User: What chemical problem does a binder face on the Roadblock/LAMTOR2 domain-containing protein from Candidatus Lokiarchaeota?

Target sequence: MPITLGQKIMKQLKNKSLTISQLSGILRKDEPSIRTTINRLKEKKLVSETGDFIDRYKIYKIADKSINAIFALNILMNIKGVKAVNLVTTEGIPVDTILPEGADPKNEMRYAAMTSAIVSLSERACRETKKGDLNLVLIEGQEGKLLVVGCGSEFVISLSLDDTISNEQLFTEYFKTIDIIRSTLVNLQED

Starting minibinder: SLSKKEKKIMEKLAKLFNKTSRKFFDLKQEIDDNDLDDDEIEEIEKEAEKLIEKFLKDADKILNS

Modelled complex:
Amino acid sequence: MPITLGQKIMKQLKNKSLTISQLSGILRKDEPSIRTTINRLKEKKLVSETGDFIDRYKIYKIADKSINAIFALNILMNIKGVKAVNLVTTEGIPVDTILPEGADPKNEMRYAAMTSAIVSLSERACRETKKGDLNLVLIEGQEGKLLVVGCGSEFVISLSLDDTISNEQLFTEYFKTIDIIRSTLVNLQED
Amino acid sequence: SLSKKEKKIMEKLAKLFNKTSRKFFDLKQEIDDNDLDDDEIEEIEKEAEKLIEKFLKDADKILNS
């Protein structure tokens, strides 16, 4: 699955505030395509304008919503036994992924695609069996777990857990932190 | 629907989270904005980790209020 132009733009804006002209040069993509994609990201509140200009070009930055999501993933990554975390929109747009040290960067796309597929199927299952909104999905493998949690109407978080974390630890020690994070992100998106 | 108490608690959590996330991002941005050596980067990473620890401690306090 190829990296989208939106993902490339988000990656650049995590590092530095940039104009459409600068993004066009860095990404080697025509300005109209960059502008169209920036407008979509603004509509989803993932990117915002700084209010400043360079040569009459607006300077864009990562929005507070995205900053909050990045912080959430870093908190979750600090949990012992968590090897990777991934945040995806409910439409399947990857927002951010944190991988273990030395991991292949291509795994970001694999985690995003996998998370999106799991969520789509699970939401349909909940709807068709009248179980309400998706709460969580736990996939237990022989060498660890994948935990996927809904984060309101806009986000889904997935955690890749190694085999050192028991279900008991997950649901007694760690889920409180996970629940705080998803509840806080839901509350913040009301603005 | 949330009770009045629950809504107040969530407002406190949201404010704490937003404030701390901004500080965390600004700290990480210092690494990208400056040509720091490995020791300076490590010091900033330690400060970023302290922000996470403090957030979790303060969040727990709010939830148990």

Reply: The site is mostly helical and mixes oily side chains with polar and charged ones. A two-helix binder has to cover the former while leaving the latter a partner or access to water. All the structures and binding outcomes here come from computation, with none measured.

User: The first step changes the binder with F17L and S21G. What happens?

Reply: Predicted binding is weaker, so the start remains the parent sequence. Phe17, in the binder's first helix, lies among the target's Asn68, Phe71, Ala72, Thr184, Leu185 and Leu188. The smaller leucine loses Ala72 and both leucines, while Gly21 gives up serine's hydrogen bond to the target's Asn68. Poorer filling may be responsible, as may glycine's tendency to loosen a helix.

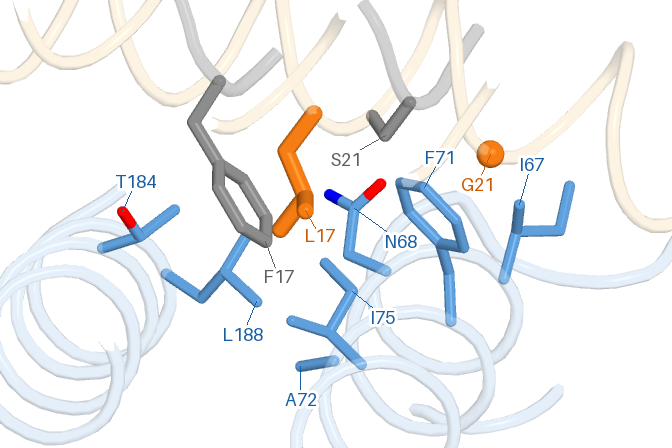
F17L and S21G near the target's Asn68, Phe71 and Leu188, with old side chains gray, new ones orange and target residues blue. In every panel, a dashed line is a polar contact in that particular model; the text follows the consensus of the predictions, so the two can differ.

User: What about T20S with S21A?

Reply: The modelled interaction gets stronger, and both changes are carried forward. Ser20 touches the target's Phe71 as threonine did. Ala21 loses the hydrogen bond but nestles against the target's Ile67, Asn68 and Phe71. A small, helix-favoring methyl group plausibly suits this spot, though either change could supply the gain.

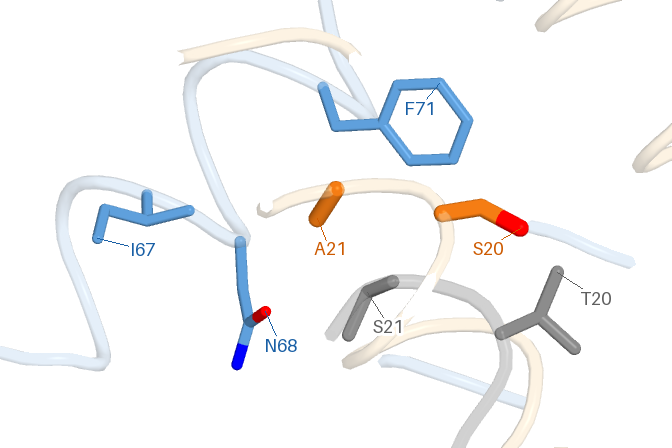
S21A and T20S beside the target's Ile67, Asn68 and Phe71.

User: How do F17Y and F25V fare?

Reply: Predicted binding is much weaker, and neither is kept. Tyr17 hydrogen-bonds to the backbone of the target's Asn68 and Ala72, but burying a hydroxyl may cost more than those bonds repay. Meanwhile, Phe25 spans the target's Lys14, Ile62, Ile67 and Ile70, whereas the short valine reaches only Ile67.

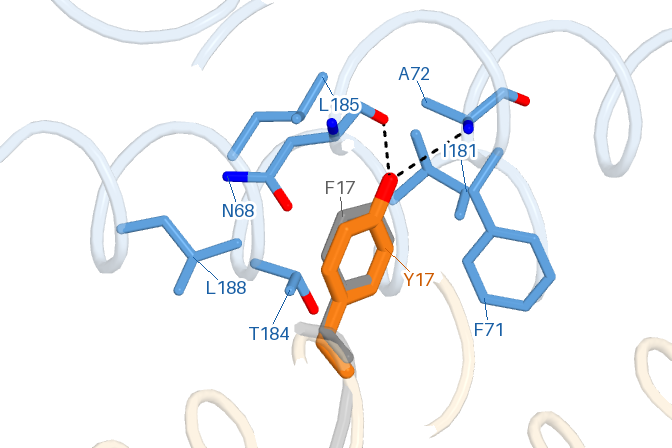
F17Y among the target's Asn68, Phe71, Ala72 and Leu188.

User: And M10L with F17E?

Reply: The modelled interaction gets far weaker, so the parent sequence stands. Glu17 retains only the target's Asn68 and Thr184, and places a charge in largely oily surroundings, which is probably costly. Leu10 just grazes the target's Asn187, where methionine rested against both Ser183 and Asn187.

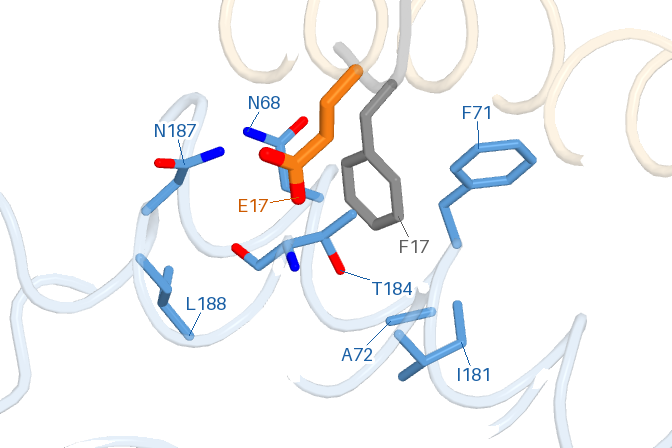
F17E with the target's Asn68, Phe71, Thr184 and Leu188.

User: What comes of M10D and F24L?

Reply: Weaker predicted binding, and both are dropped. Asp10 keeps the target's Asn187 but loses Ser183. Leu24 still meets the target's Phe71 and Asn74, though without an aromatic face. Elsewhere, the binder's Lys28 gains a hydrogen bond to the target's Asn74, while the binder's Asp60 loses its salt bridge to Lys176.

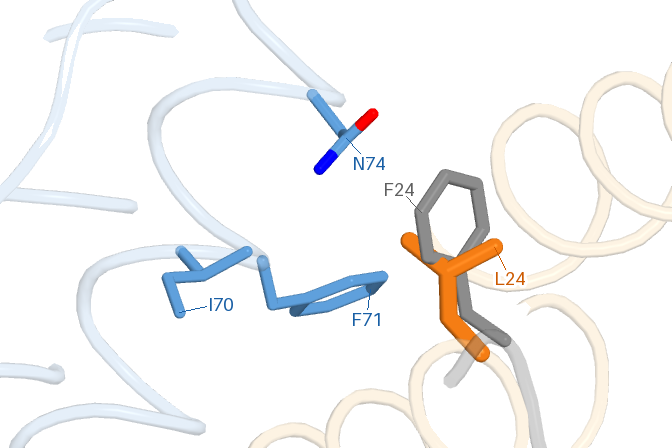
F24L beside the target's Ile70, Phe71 and Asn74.

User: Suppose the step is N18M with I52M.

Reply: Predicted binding is stronger, making this the parent sequence. Met18 exchanges a hydrogen bond to the target's Asn68 for contact with Leu188. In the binder's second helix, Met52 leaves the target's Asn78, keeps Ile75 and adds Phe71 and Asn74. Both flexible side chains appear to extend the nonpolar cover, although their contributions cannot be separated.

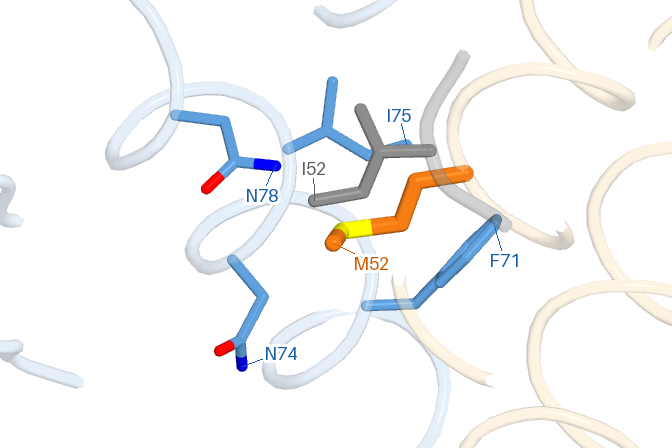
I52M near the target's Phe71, Asn74, Ile75 and Asn78.

User: What do M10D and F24L do on this background?

Reply: Again the modelled interaction gets weaker, and they are discarded. Asp10 hardly reaches the target's Asn187. Leu24 keeps its neighbors, but the binder's Phe25 loses the target's Ile70, and the binder's Met52 loses Phe71. The shorter side chains may disturb the surrounding fit.

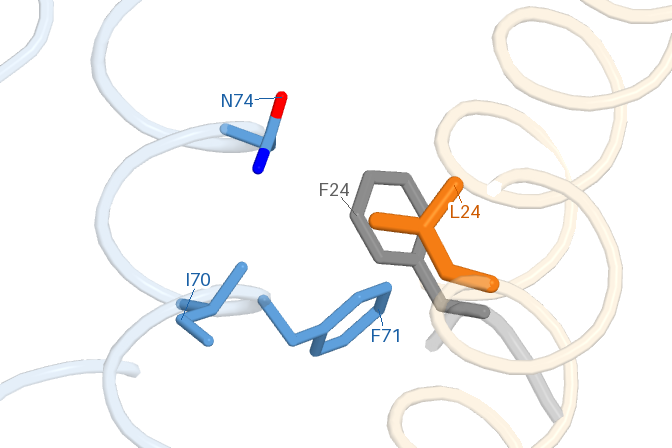
F24L with the target's Ile70, Phe71 and Asn74.

User: How about E49I and D60N in the second helix?

Reply: Predicted binding is essentially unchanged, and the parent sequence stays. Ile49 cannot make glutamate's hydrogen bond to the target's Asn78, and neutral Asn60 forfeits the salt bridge to the target's Lys176. These links may be worth little because water competes for them.

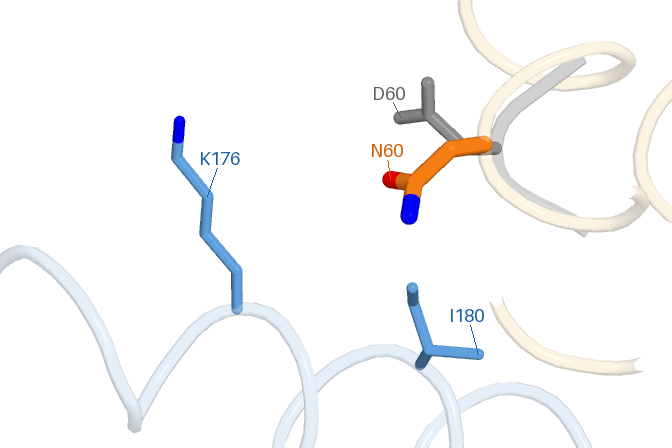
D60N near the target's Lys176 and Ile180.

User: What follows from R22L and F25W?

Reply: The modelled interaction gets weaker, so neither goes forward. Leu22 trades arginine's salt bridge with the target's Asp64 for contact with Ile67. The bulkier Trp25 reaches the target's Met10 but loses Ile62, and the binder's Met18 comes away from the target's Leu188. Either the missing charge or a shifted fit could explain it.

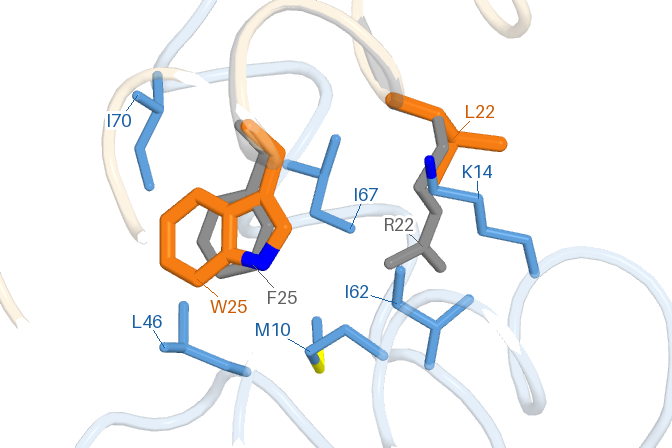
F25W and R22L near the target's Met10, Ile62, Ile67 and Ile70, with the old binder laid onto the new pose.

User: And E11D with F55L?

Reply: Predicted binding is far weaker, and the pair is set aside. No reliable bound arrangement emerges, so the new contacts are unknown. In the parent sequence, Glu11 has no consistent partner on the target, while Phe55 bridges the target's Phe71, Ile75 and Ile180. Losing that ring is the likelier cause, though aspartate also favors helices less than glutamate does.

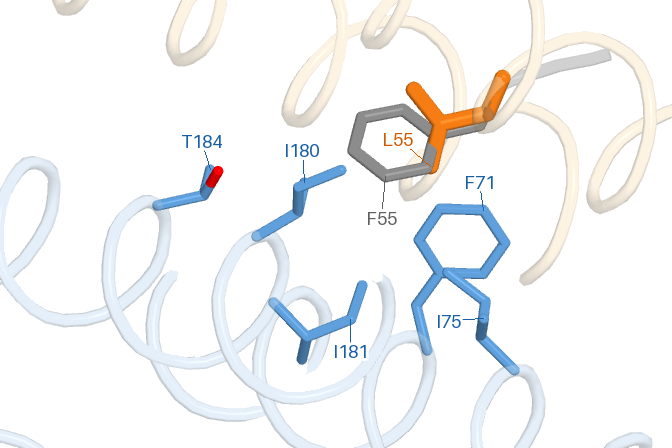
F55L with the target's Phe71, Ile75 and Ile180.

User: What do F25Y and D60I bring?

Reply: The modelled interaction holds about level, and the parent sequence is retained. Tyr25 keeps the target's Ile62 and Ile67 while losing Ile70, so a similar ring seems acceptable. Ile60 leans against the target's Lys176 without pairing charges, again suggesting that this salt bridge is dispensable.

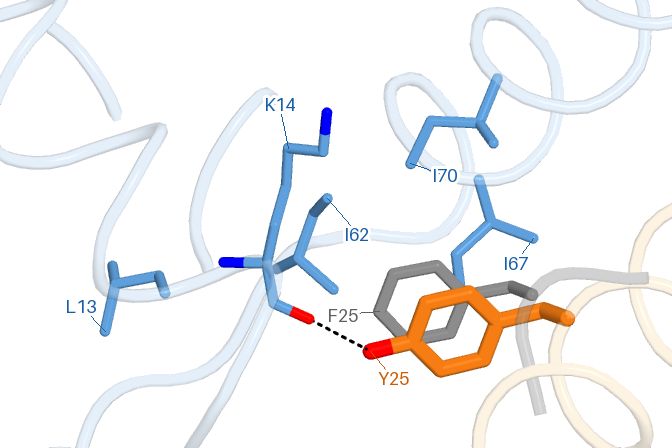
F25Y beside the target's Ile62, Ile67 and Ile70.

User: What is the result of A14V and A21F?

Reply: Much weaker predicted binding, with no dependable placement on the target, so both alanines stay. Ala14 lightly brushes the target's Thr184, Asn187 and Leu188, and Ala21 sits against the target's Ile67 and Phe71. Larger side chains at one or both spots probably hold the helix away from the surface.

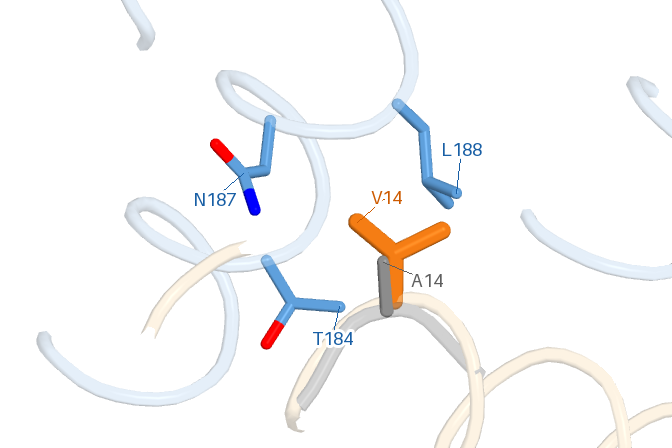
A14V near the target's Thr184, Asn187 and Leu188, with the variant laid onto the earlier design's pose.

User: How does R22E with E49Q turn out?

Reply: The modelled interaction gets weaker, leaving the parent sequence as it is. Gln49 preserves the hydrogen bond to the target's Asn78. Glu22, however, loses the salt bridge and brings a like charge near the target's Asp64, making it the more plausible cause.

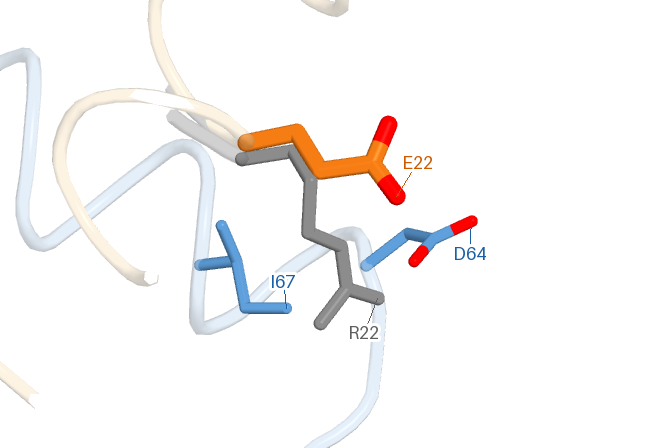
R22E near the target's Asp64 and Ile67.

User: What about L2K and D33N?

Reply: Predicted binding is stronger, and both join the parent sequence. Neither old residue has a lasting contact with the target. Lys2, in the binder's opening loop, now forms a salt bridge with the target's Glu190, and Asn33 hydrogen-bonds to the backbone of the target's Asn15. Together they seem to secure both ends of the first helix.

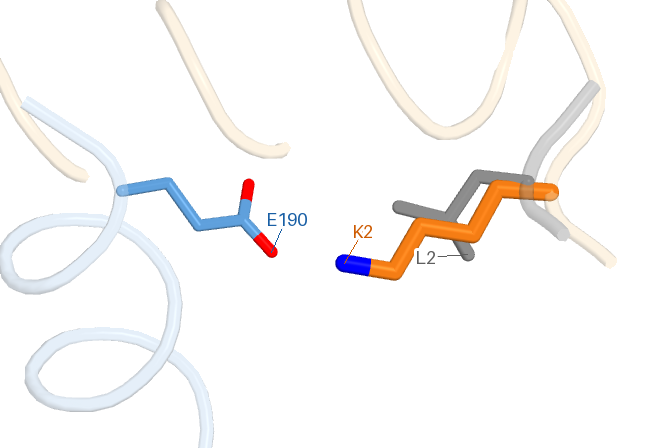
L2K beside the target's Glu190.

User: And D32A with L63K?

Reply: Predicted binding stays about the same, and neither is adopted. Ala32 touches the target's Asn15 as aspartate did. Lys63 exchanges leucine's contact with the target's Ile180 for a salt bridge to Asp179, perhaps an even trade.

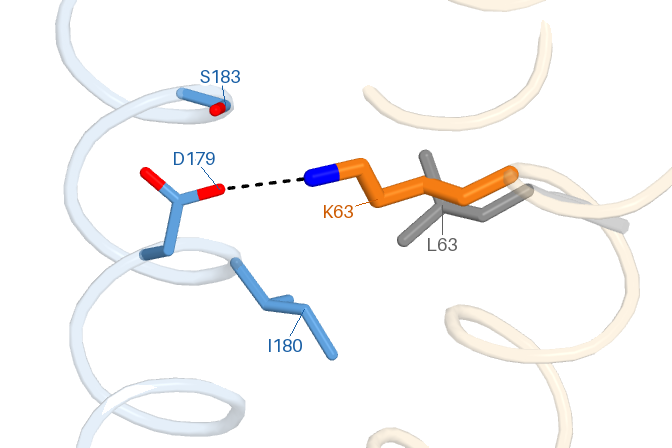
L63K near the target's Asp179, Ile180 and Ser183.

User: What happens with K2R and R22M?

Reply: The modelled interaction gets weaker, so both are left behind. Arg2 keeps the positive charge yet fails to hold the target's Glu190, for reasons the contacts do not reveal. Met22 rests on the target's Ile67 but cannot pair with Asp64. Either lost salt bridge could matter.

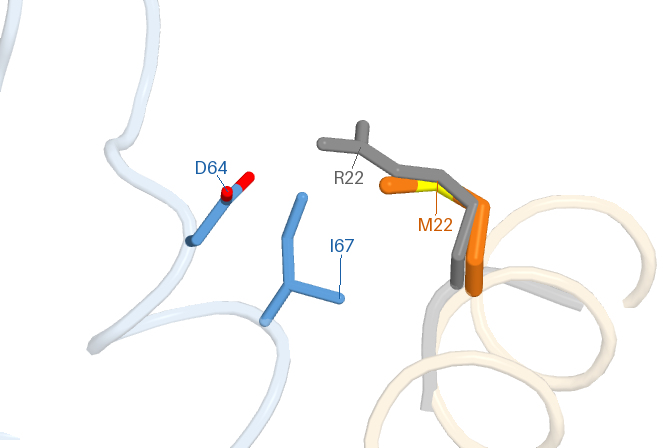
R22M beside the target's Asp64 and Ile67.

User: How do F17I and N33T compare with the parent sequence?

Reply: Predicted binding is far weaker, and they are not kept. Of phenylalanine's partners on the target, Ile17 retains only Thr184, and Thr33 loses the backbone hydrogen bond to the target's Asn15. The binder's Phe24 and Phe25 also slip off the target's Ile70. Oiliness without the ring's shape appears insufficient at position 17.

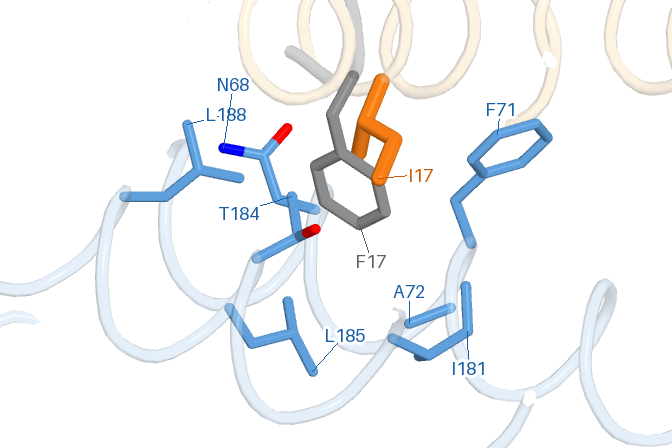
F17I among the target's Phe71, Ala72, Thr184 and Leu188.

User: Which design is best overall?

Reply: The one carrying L2K, N18M, T20S, S21A, D33N and I52M. Its predicted binding is far stronger than the start's, and its interface is modelled with confidence.

Final sequence: SKSKKEKKIMEKLAKLFMKSARKFFDLKQEIDNNDLDDDEIEEIEKEAEKLMEKFLKDADKILNS

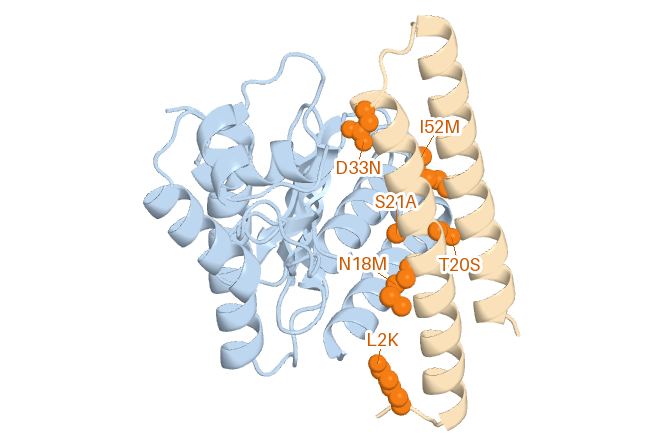
The final complex, with the target pale blue, the binder pale orange and side chains that differ from the start as orange spheres.

User: So what does this target want from a binder?

Reply: The predictions favor a nonpolar center around the target's Phe71, with polar links at the edges. Because the changes come in pairs, individual preferences are inferences.

On the binder, they favor phenylalanine at 17, 24 and 55, phenylalanine or tyrosine at 25, and methionine at 10, 18 and 52. Small residues fit the close approaches: alanine at 14 and 21, and serine at 20. At the edges, they favor Arg22 for the target's Asp64, Lys2 for its Glu190 and Asn33 for its Asn15 backbone. Binder positions 32, 49, 60 and 63 look more forgiving.

What they disfavor is shrinking the central rings, putting a hydroxyl or charge at 17, crowding 14 and 21, or removing the positive charge at 22.